Engineer: What surface does this minibinder cover?

Analyst: A mostly helical patch on a transposase family protein from Anaerolineae, where leucines lie among arginines and neighbouring loops. Every structure and binding effect here is a model prediction, with no experimental measurement behind it.

Engineer: The target sequence is: MGILIGQEAKPMITFENLSKRPSTFKSFTGVSVVAFEELLAQVTPLWVESERARLARPQRKRAIGGGRKPALALREQLLLTLVWLRLYLTTEALGDLFGIDKATVSRYTRRRLPVLRALARPP

The 92-residue starting binder is: MRRRRMSPEDREKYNEAFSKFLSLVIKHGRLVREHKYSELSPEAQESFDRAYRLWNDRLDYRSGGGLDPRLPESYHRKFMEEYEKLVELLEE

Predicted complex (target, then binder):
Amino acid sequence: MGILIGQEAKPMITFENLSKRPSTFKSFTGVSVVAFEELLAQVTPLWVESERARLARPQRKRAIGGGRKPALALREQLLLTLVWLRLYLTTEALGDLFGIDKATVSRYTRRRLPVLRALARPP
Amino acid sequence: MRRRRMSPEDREKYNEAFSKFLSLVIKHGRLVREHKYSELSPEAQESFDRAYRLWNDRLDYRSGGGLDPRLPESYHRKFMEEYEKLVELLEE
């Protein structure tokens, strides 16, 4: 066990650590932990469909097994997106907070907005 | 040039509108899942439609402008007015 986690930028914010502080969670995201989890449940099937469509594109060169693993799980991606929408932080600052590079922050926020837009669509 | 910096009061109104929109999204999904959206009055349904369009305009603006919300104050005011109307309609 010689590997130290977070050598480059240990995440300061995760769902696990932020959800233990409900007032802070709401300040950072705009919603309670319970509301966030309901939002996540609504987002999940739309995200799965969006990702399936993206990976099925015929032009993509691919290794066996399809794709690369995401740096953050969907729950963490939603959390990052809400913090991005609520706070006026740069992508670099958000990357430092979540332990990922700013290009990944930009990619995640760009890909989550269409899903959030679809959620609010009336039937 | 970034001449326009939101005052602390304007930032608070933006944050409040953001939180209220998320509350509407969650409520909307709950109503659809429970098969209760169609039971809303036509006025309440139209109010949801207007709030949805305002939110999408905001998201389109934000996606082009990054993290800094630069929507005109009129968008925030219109959304808050719609939100308050919708809350009253849903309490009936």
């Amino acid at each position: 066990m010689g590997i130290l986690i977070g050598q480059e930028a240990k995440p300061m914010i995760t769902f696990e650590n932020l959800s233990k502080r409900p007032s802070t969670f709401k300040s950072f995201t705009g919603v309670s932990v319970v509301a966030f989890e309901e939002l996540l449940a609504q987002v999940t099937p739309l995200w799965v469909e969006s990702e399936r469509a993206r990976l099925a594109r015929p032009q993509r060169k691919r290794a066996i097994g399809g794709g690369r693993k995401p740096a953050l799980a969907l729950r963490e991606q939603l959390l990052l997106t809400l913090v991005w929408l609520r706070l006026y932080l740069t992508t670099e600052a958000l990357g430092d907070l979540f332990g990922i590079d700013k290009a990944t922050v930009s990619r995640y926020t760009r890909r989550r907005l269409p899903v959030l837009r679809a959620l609010a669509r009336p039937p | 040039m970034r001449r326009r910096r939101m005052s602390p009061e304007d930032r608070e109104k933006y944050n409040e509108a953001f939180s209220k929109f998320l509350s509407l999204v969650i409520k909307h999904g709950r109503l659809v899942r429970e098969h209760k959206y169609s039971e809303l009055s036509p006025e309440a349904q139209e109010s949801f439609d207007r709030a949805y369009r305002l939110w999408n305009d905001r998201l389109d603006y934000r996606s082009g402008g990054g993290l800094d919300p630069r929507l005109p104050e009129s968008y925030h005011r219109k959304f808050m007015e719609e939100y308050e109307k919708l809350v009253e309609l849903l309490e009936e």

Would swapping it for the V25N variant improve our hit?

Analyst: No, a large predicted setback. In the binder's first helix, V25 rests against target L119 and A120. With asparagine, no reliable pose emerges, perhaps because a polar amide suits that greasy spot poorly.

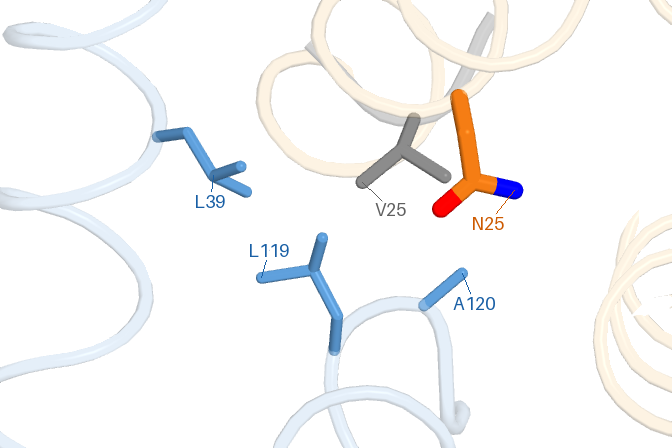
V25N near target L39, L119 and A120, with the old side chain gray, the new one orange and target residues blue. The close-ups each come from a single predicted structure, whose polar contacts are dashed; the description keeps to bonds found in a majority of the models.

Engineer: What's the binding outcome of F18Y, R30N and D60H together?

Analyst: A predicted reduction. Binder Y18 keeps the ring's contacts with target L85 and R86 and adds hydrogen bonds to the target backbone at T29 and L82. But the other edits remove salt bridges to target E38 and R117, which may outweigh that gain.

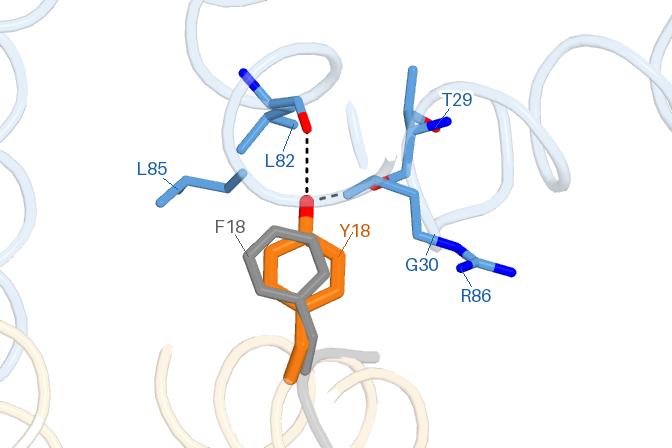
F18Y among target T29, L82, L85 and R86.

Engineer: With M6E, does the binder become less sticky?

Analyst: Yes, less sticky in the model. The binder's loop methionine lies against target Y88, whereas glutamate finds no lasting partner. A charged group is probably a poor match for that ring.

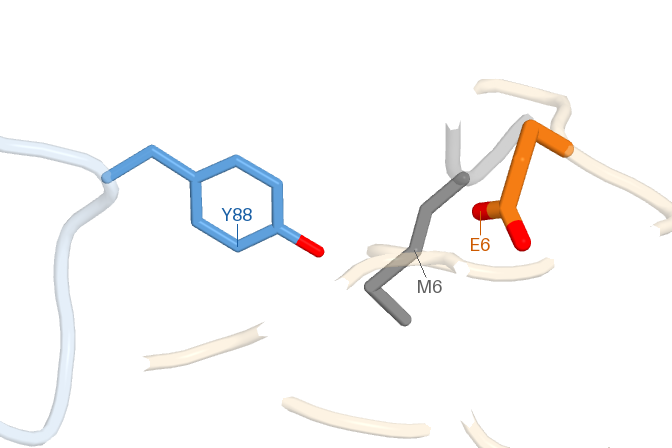
M6E beside target Y88.

Engineer: Is the N56H variant a stronger binder?

Analyst: No, it's predicted to be weaker. N56, in the binder's second helix, touches target R117. Histidine keeps that contact, bonds to the same residue's backbone and reaches target R121, so the contacts don't explain the decline.

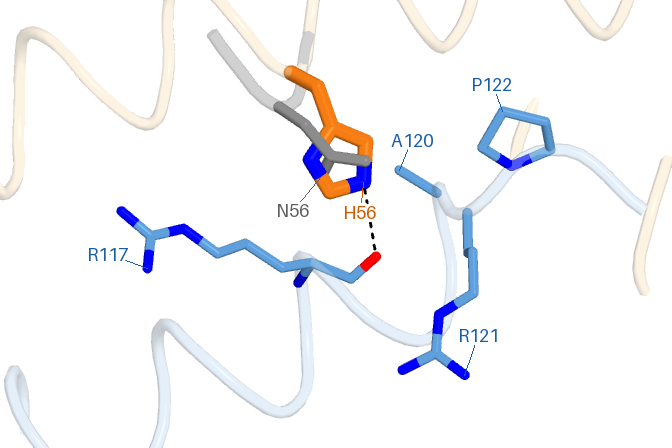
N56H with target R117, A120, R121 and P122.

Engineer: Does P72V tend to improve or spoil binding?

Analyst: It's predicted to improve it greatly, and this design becomes the running best. Neither side chain, in the binder's third helix, steadily contacts the target. Elsewhere, binder H28, W55 and G66 pick up target A120, R117 and Y88 respectively, while binder V25 loses target L119. The benefit seems indirect, possibly from the helix settling differently without proline.

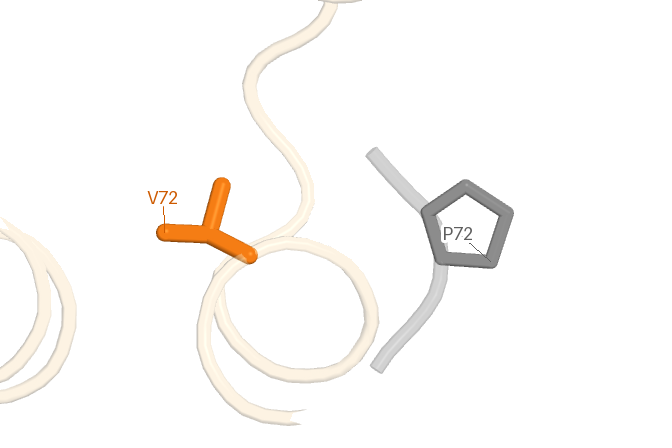
P72V, with the old binder laid onto the new pose and no target residue near enough to draw.

Engineer: Would swapping the running best for the L59M variant help?

Analyst: No, a large computed setback. Leucine in the binder's second helix nestles among target L85, L113, L116 and R117. Methionine keeps only L85 and R117, and binder F18 loses target G30. Leucine's branched shape probably fills this hollow better.

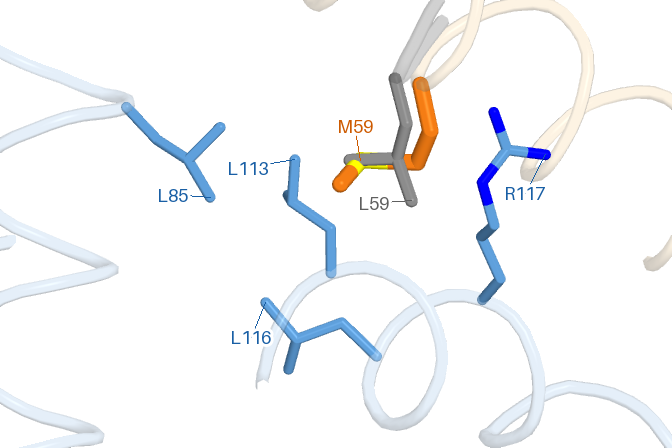
L59M among target L85, L113, L116 and R117.

Engineer: What's the outcome of N56D?

Analyst: A large reduction in predicted binding. Binder N56 now lies against target R117 and hydrogen-bonds with it. Aspartate trades that for a salt bridge, and binder S19 and F48 lose packing against target G30 and P122. The neutral amide's fit may matter more than charge attraction.

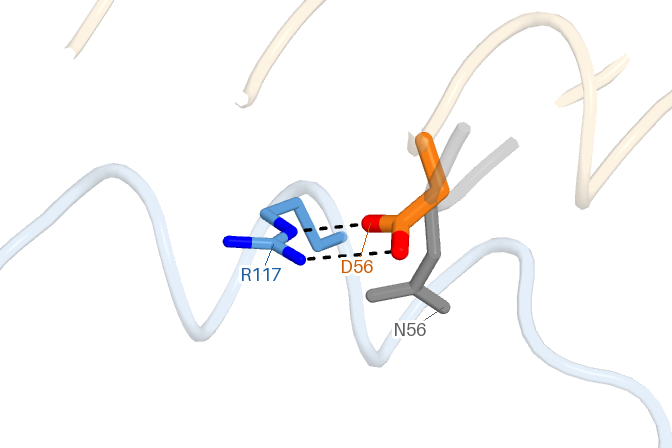
N56D beside target R117.

Engineer: Does L22P make the binder less sticky?

Analyst: Yes, far less, by prediction. Binder L22 meets target V31 and L82, and with proline the model cannot place the binder confidently. Proline likely both removes that hydrophobic contact and distorts the first helix.

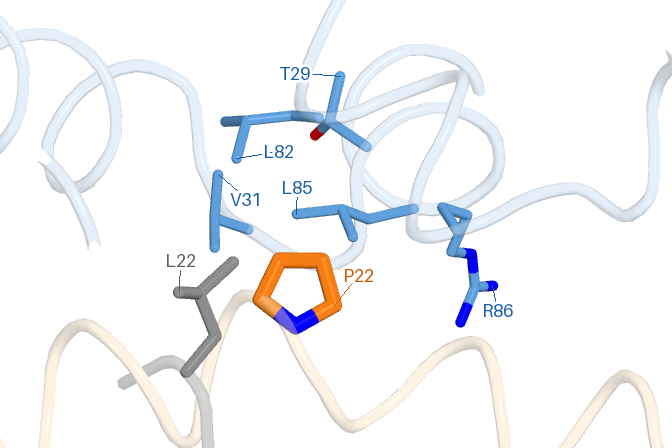
L22P near target V31, L82 and L85.

Engineer: Is the I26F variant stronger?

Analyst: No, it's expected to be much weaker. Binder I26 fits against target A35, E38 and L39, with a backbone hydrogen bond to Q42. Phenylalanine leaves the pose uncertain, suggesting its ring is too bulky here.

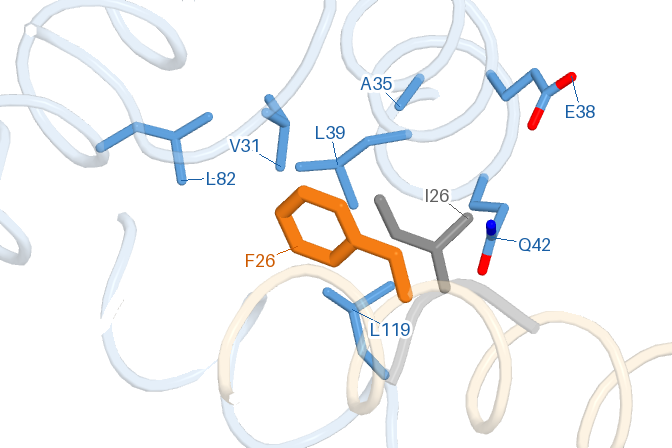
I26F among target A35, E38, L39 and Q42.

Engineer: Do N15D and L54I together improve or spoil binding?

Analyst: They improve predicted binding, and both join P72V in the running best. Binder D15 retains asparagine's packing and backbone hydrogen bond with target R86, while binder position 54 stays off the interface. Binder V25 regains target L119, and binder V32 and F48 reach target P123. A negative charge near arginine may help, but neither edit is tested alone.

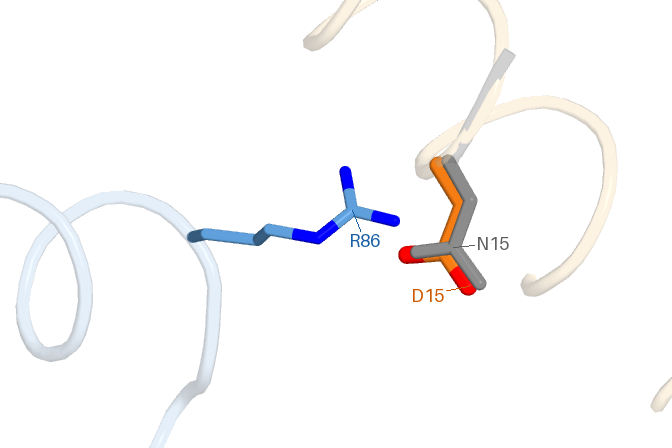
N15D beside target R86.

Engineer: Would a design with R3Y, H28N and E34K improve our hit?

Analyst: No, the prediction is a large setback. Of these binder residues, only H28 has a steady partner beforehand, target A120. The variant has no dependable pose, so the cause stays unresolved.

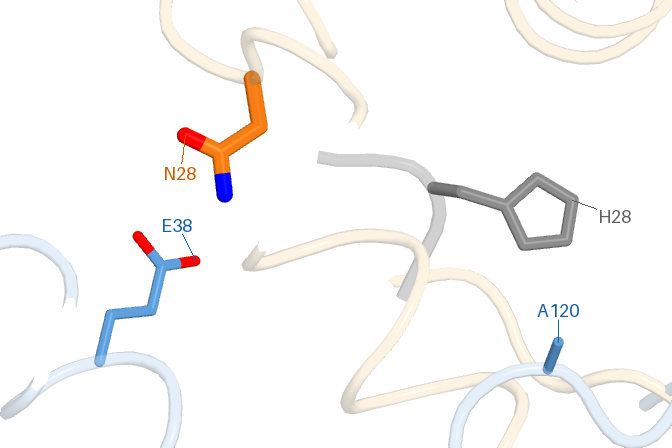
H28N near target E38 and A120, with the variant laid onto the earlier design's pose.

Engineer: What's the binding outcome of H28N with D49R?

Analyst: A modelled reduction. Asparagine only grazes target A120, where histidine sits snugly, and binder position 49 merely brushes target P122 either way. Contacts with target R86, G30 and P123 also slip. Losing the ring may be responsible, though D49R could contribute.

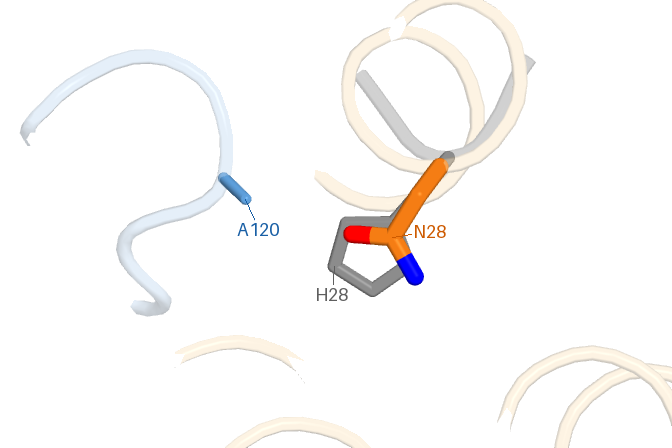
H28N beside target A120.

Engineer: With V32G, is the binder less sticky?

Analyst: Yes, less sticky in the prediction. V32, in the binder's first helix, leans on target P123, which glycine hardly reaches. Glycine may also loosen the helix.

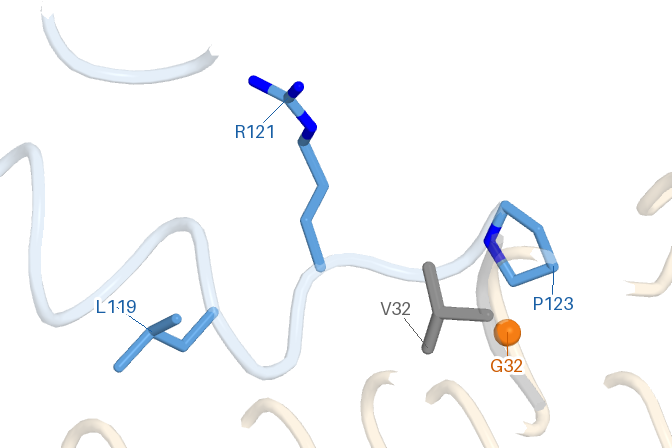
V32G near target L119, R121 and P123.

Engineer: Is the V32S variant stronger than the running best?

Analyst: No, it's computed to be weaker. Serine only skims target R121, P122 and P123, and binder R30 loses its salt bridge to target E38. Together with glycine, this suggests the position needs some nonpolar bulk.

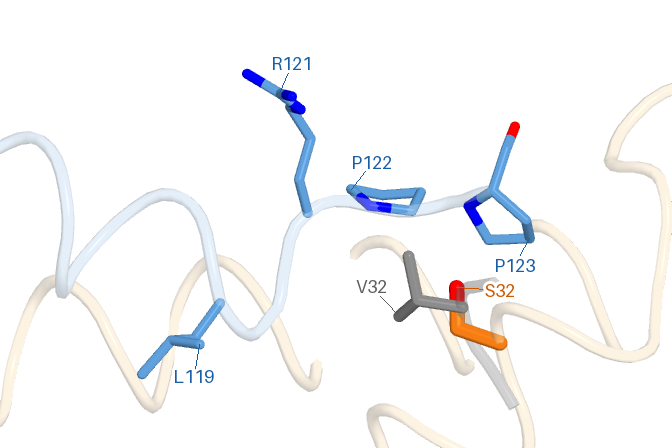
V32S near target R121, P122 and P123.

Engineer: Do R3Y, R4F and S74D tend to improve or spoil binding?

Analyst: They improve it in the model, and all are carried forward. Neither binder arginine holds the target steadily, but in the same loop Y3 meets target L87 and F4 meets target L89. Binder position 74 remains out of contact. Binder R33 and Y61 gain hydrogen bonds to target L119 and Y88, although a backbone bond to target R86 and some packing on P123 go. Aromatic rings covering leucines plausibly help, but the credit belongs to the set.

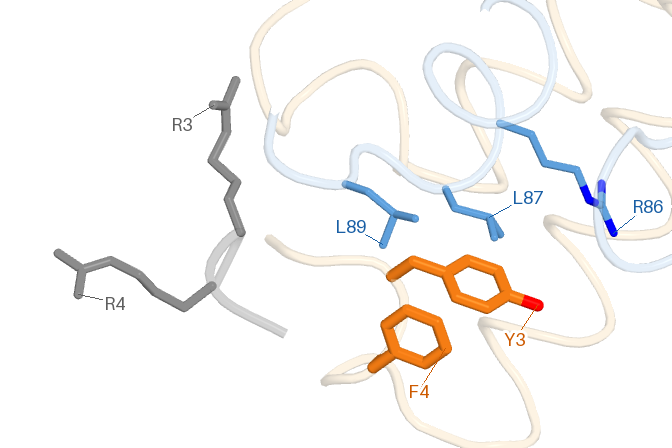
R3Y and R4F near target R86, L87 and L89, with the old binder laid onto the new pose.

Engineer: Would swapping the running best for the R58Y variant improve it?

Analyst: No, it's a lateral change by prediction, so arginine stays. Binder R58 scarcely reaches target Y88, and tyrosine makes no stable contact. Gains elsewhere at target E38 and P123 may offset losses at A120, Q42 and L85.

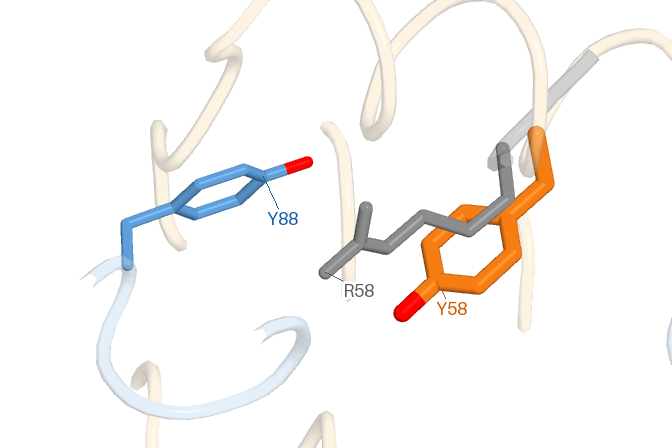
R58Y near target Y88.

Engineer: What's the outcome of L59Y with R62Q?

Analyst: A reduction in expected binding. Binder Y59 bonds to the backbone of target L113 but gives up leucine's contact with L85. In the binder's loop, position 62 leaves target W84 and Y88 for L85, and binder R33 loses its hydrogen bonds. Tyrosine may fit the hollow poorly, though either edit could be responsible.

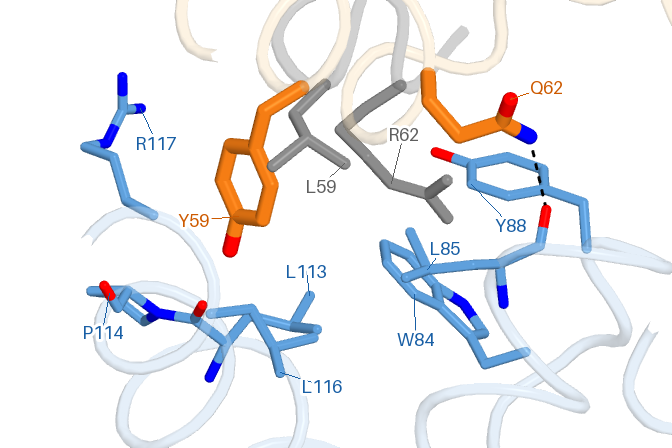
L59Y and R62Q among target W84, L85, Y88, L113 and R117.

Engineer: Which design is best overall?

Analyst: The one carrying R3Y, R4F, N15D, L54I, P72V and S74D. It is predicted to bind far better than the start, with a confidently modelled interface. Its sequence is: MRYFRMSPEDREKYDEAFSKFLSLVIKHGRLVREHKYSELSPEAQESFDRAYRIWNDRLDYRSGGGLDPRLVEDYHRKFMEEYEKLVELLEE

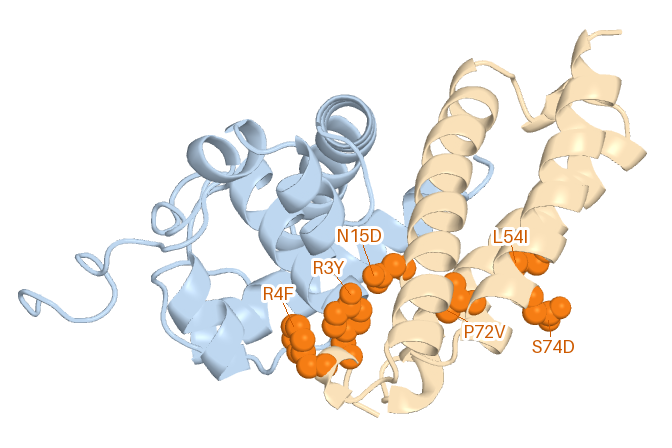
The final complex, with the target pale blue, the binder pale orange and side chains that differ from the start as orange spheres.

Engineer: What does this target want from a binder?

Analyst: The predictions favor branched hydrophobic side chains at the centre: binder L22 against target V31 and L82, V25 against target L119, I26 against target A35 and L39, and L59 between target L85 and L113. Binder F18 adds a ring over target L85.

Around that core, they favor the binder's neutral N56 at target R117 and nonpolar bulk at binder position 32. The best design also pairs binder D15, R30 and D60 with oppositely charged target R86, E38 and R117, rests binder H28 on target A120, and covers target L87 and L89 with aromatics, though the evidence for these comes from combined edits. Away from the interface, valine is favored over proline at binder position 72.

They disfavor polar replacements at greasy contacts, proline within the first helix, and larger or differently shaped side chains in the core. A new hydrogen bond or salt bridge does not by itself improve predicted binding.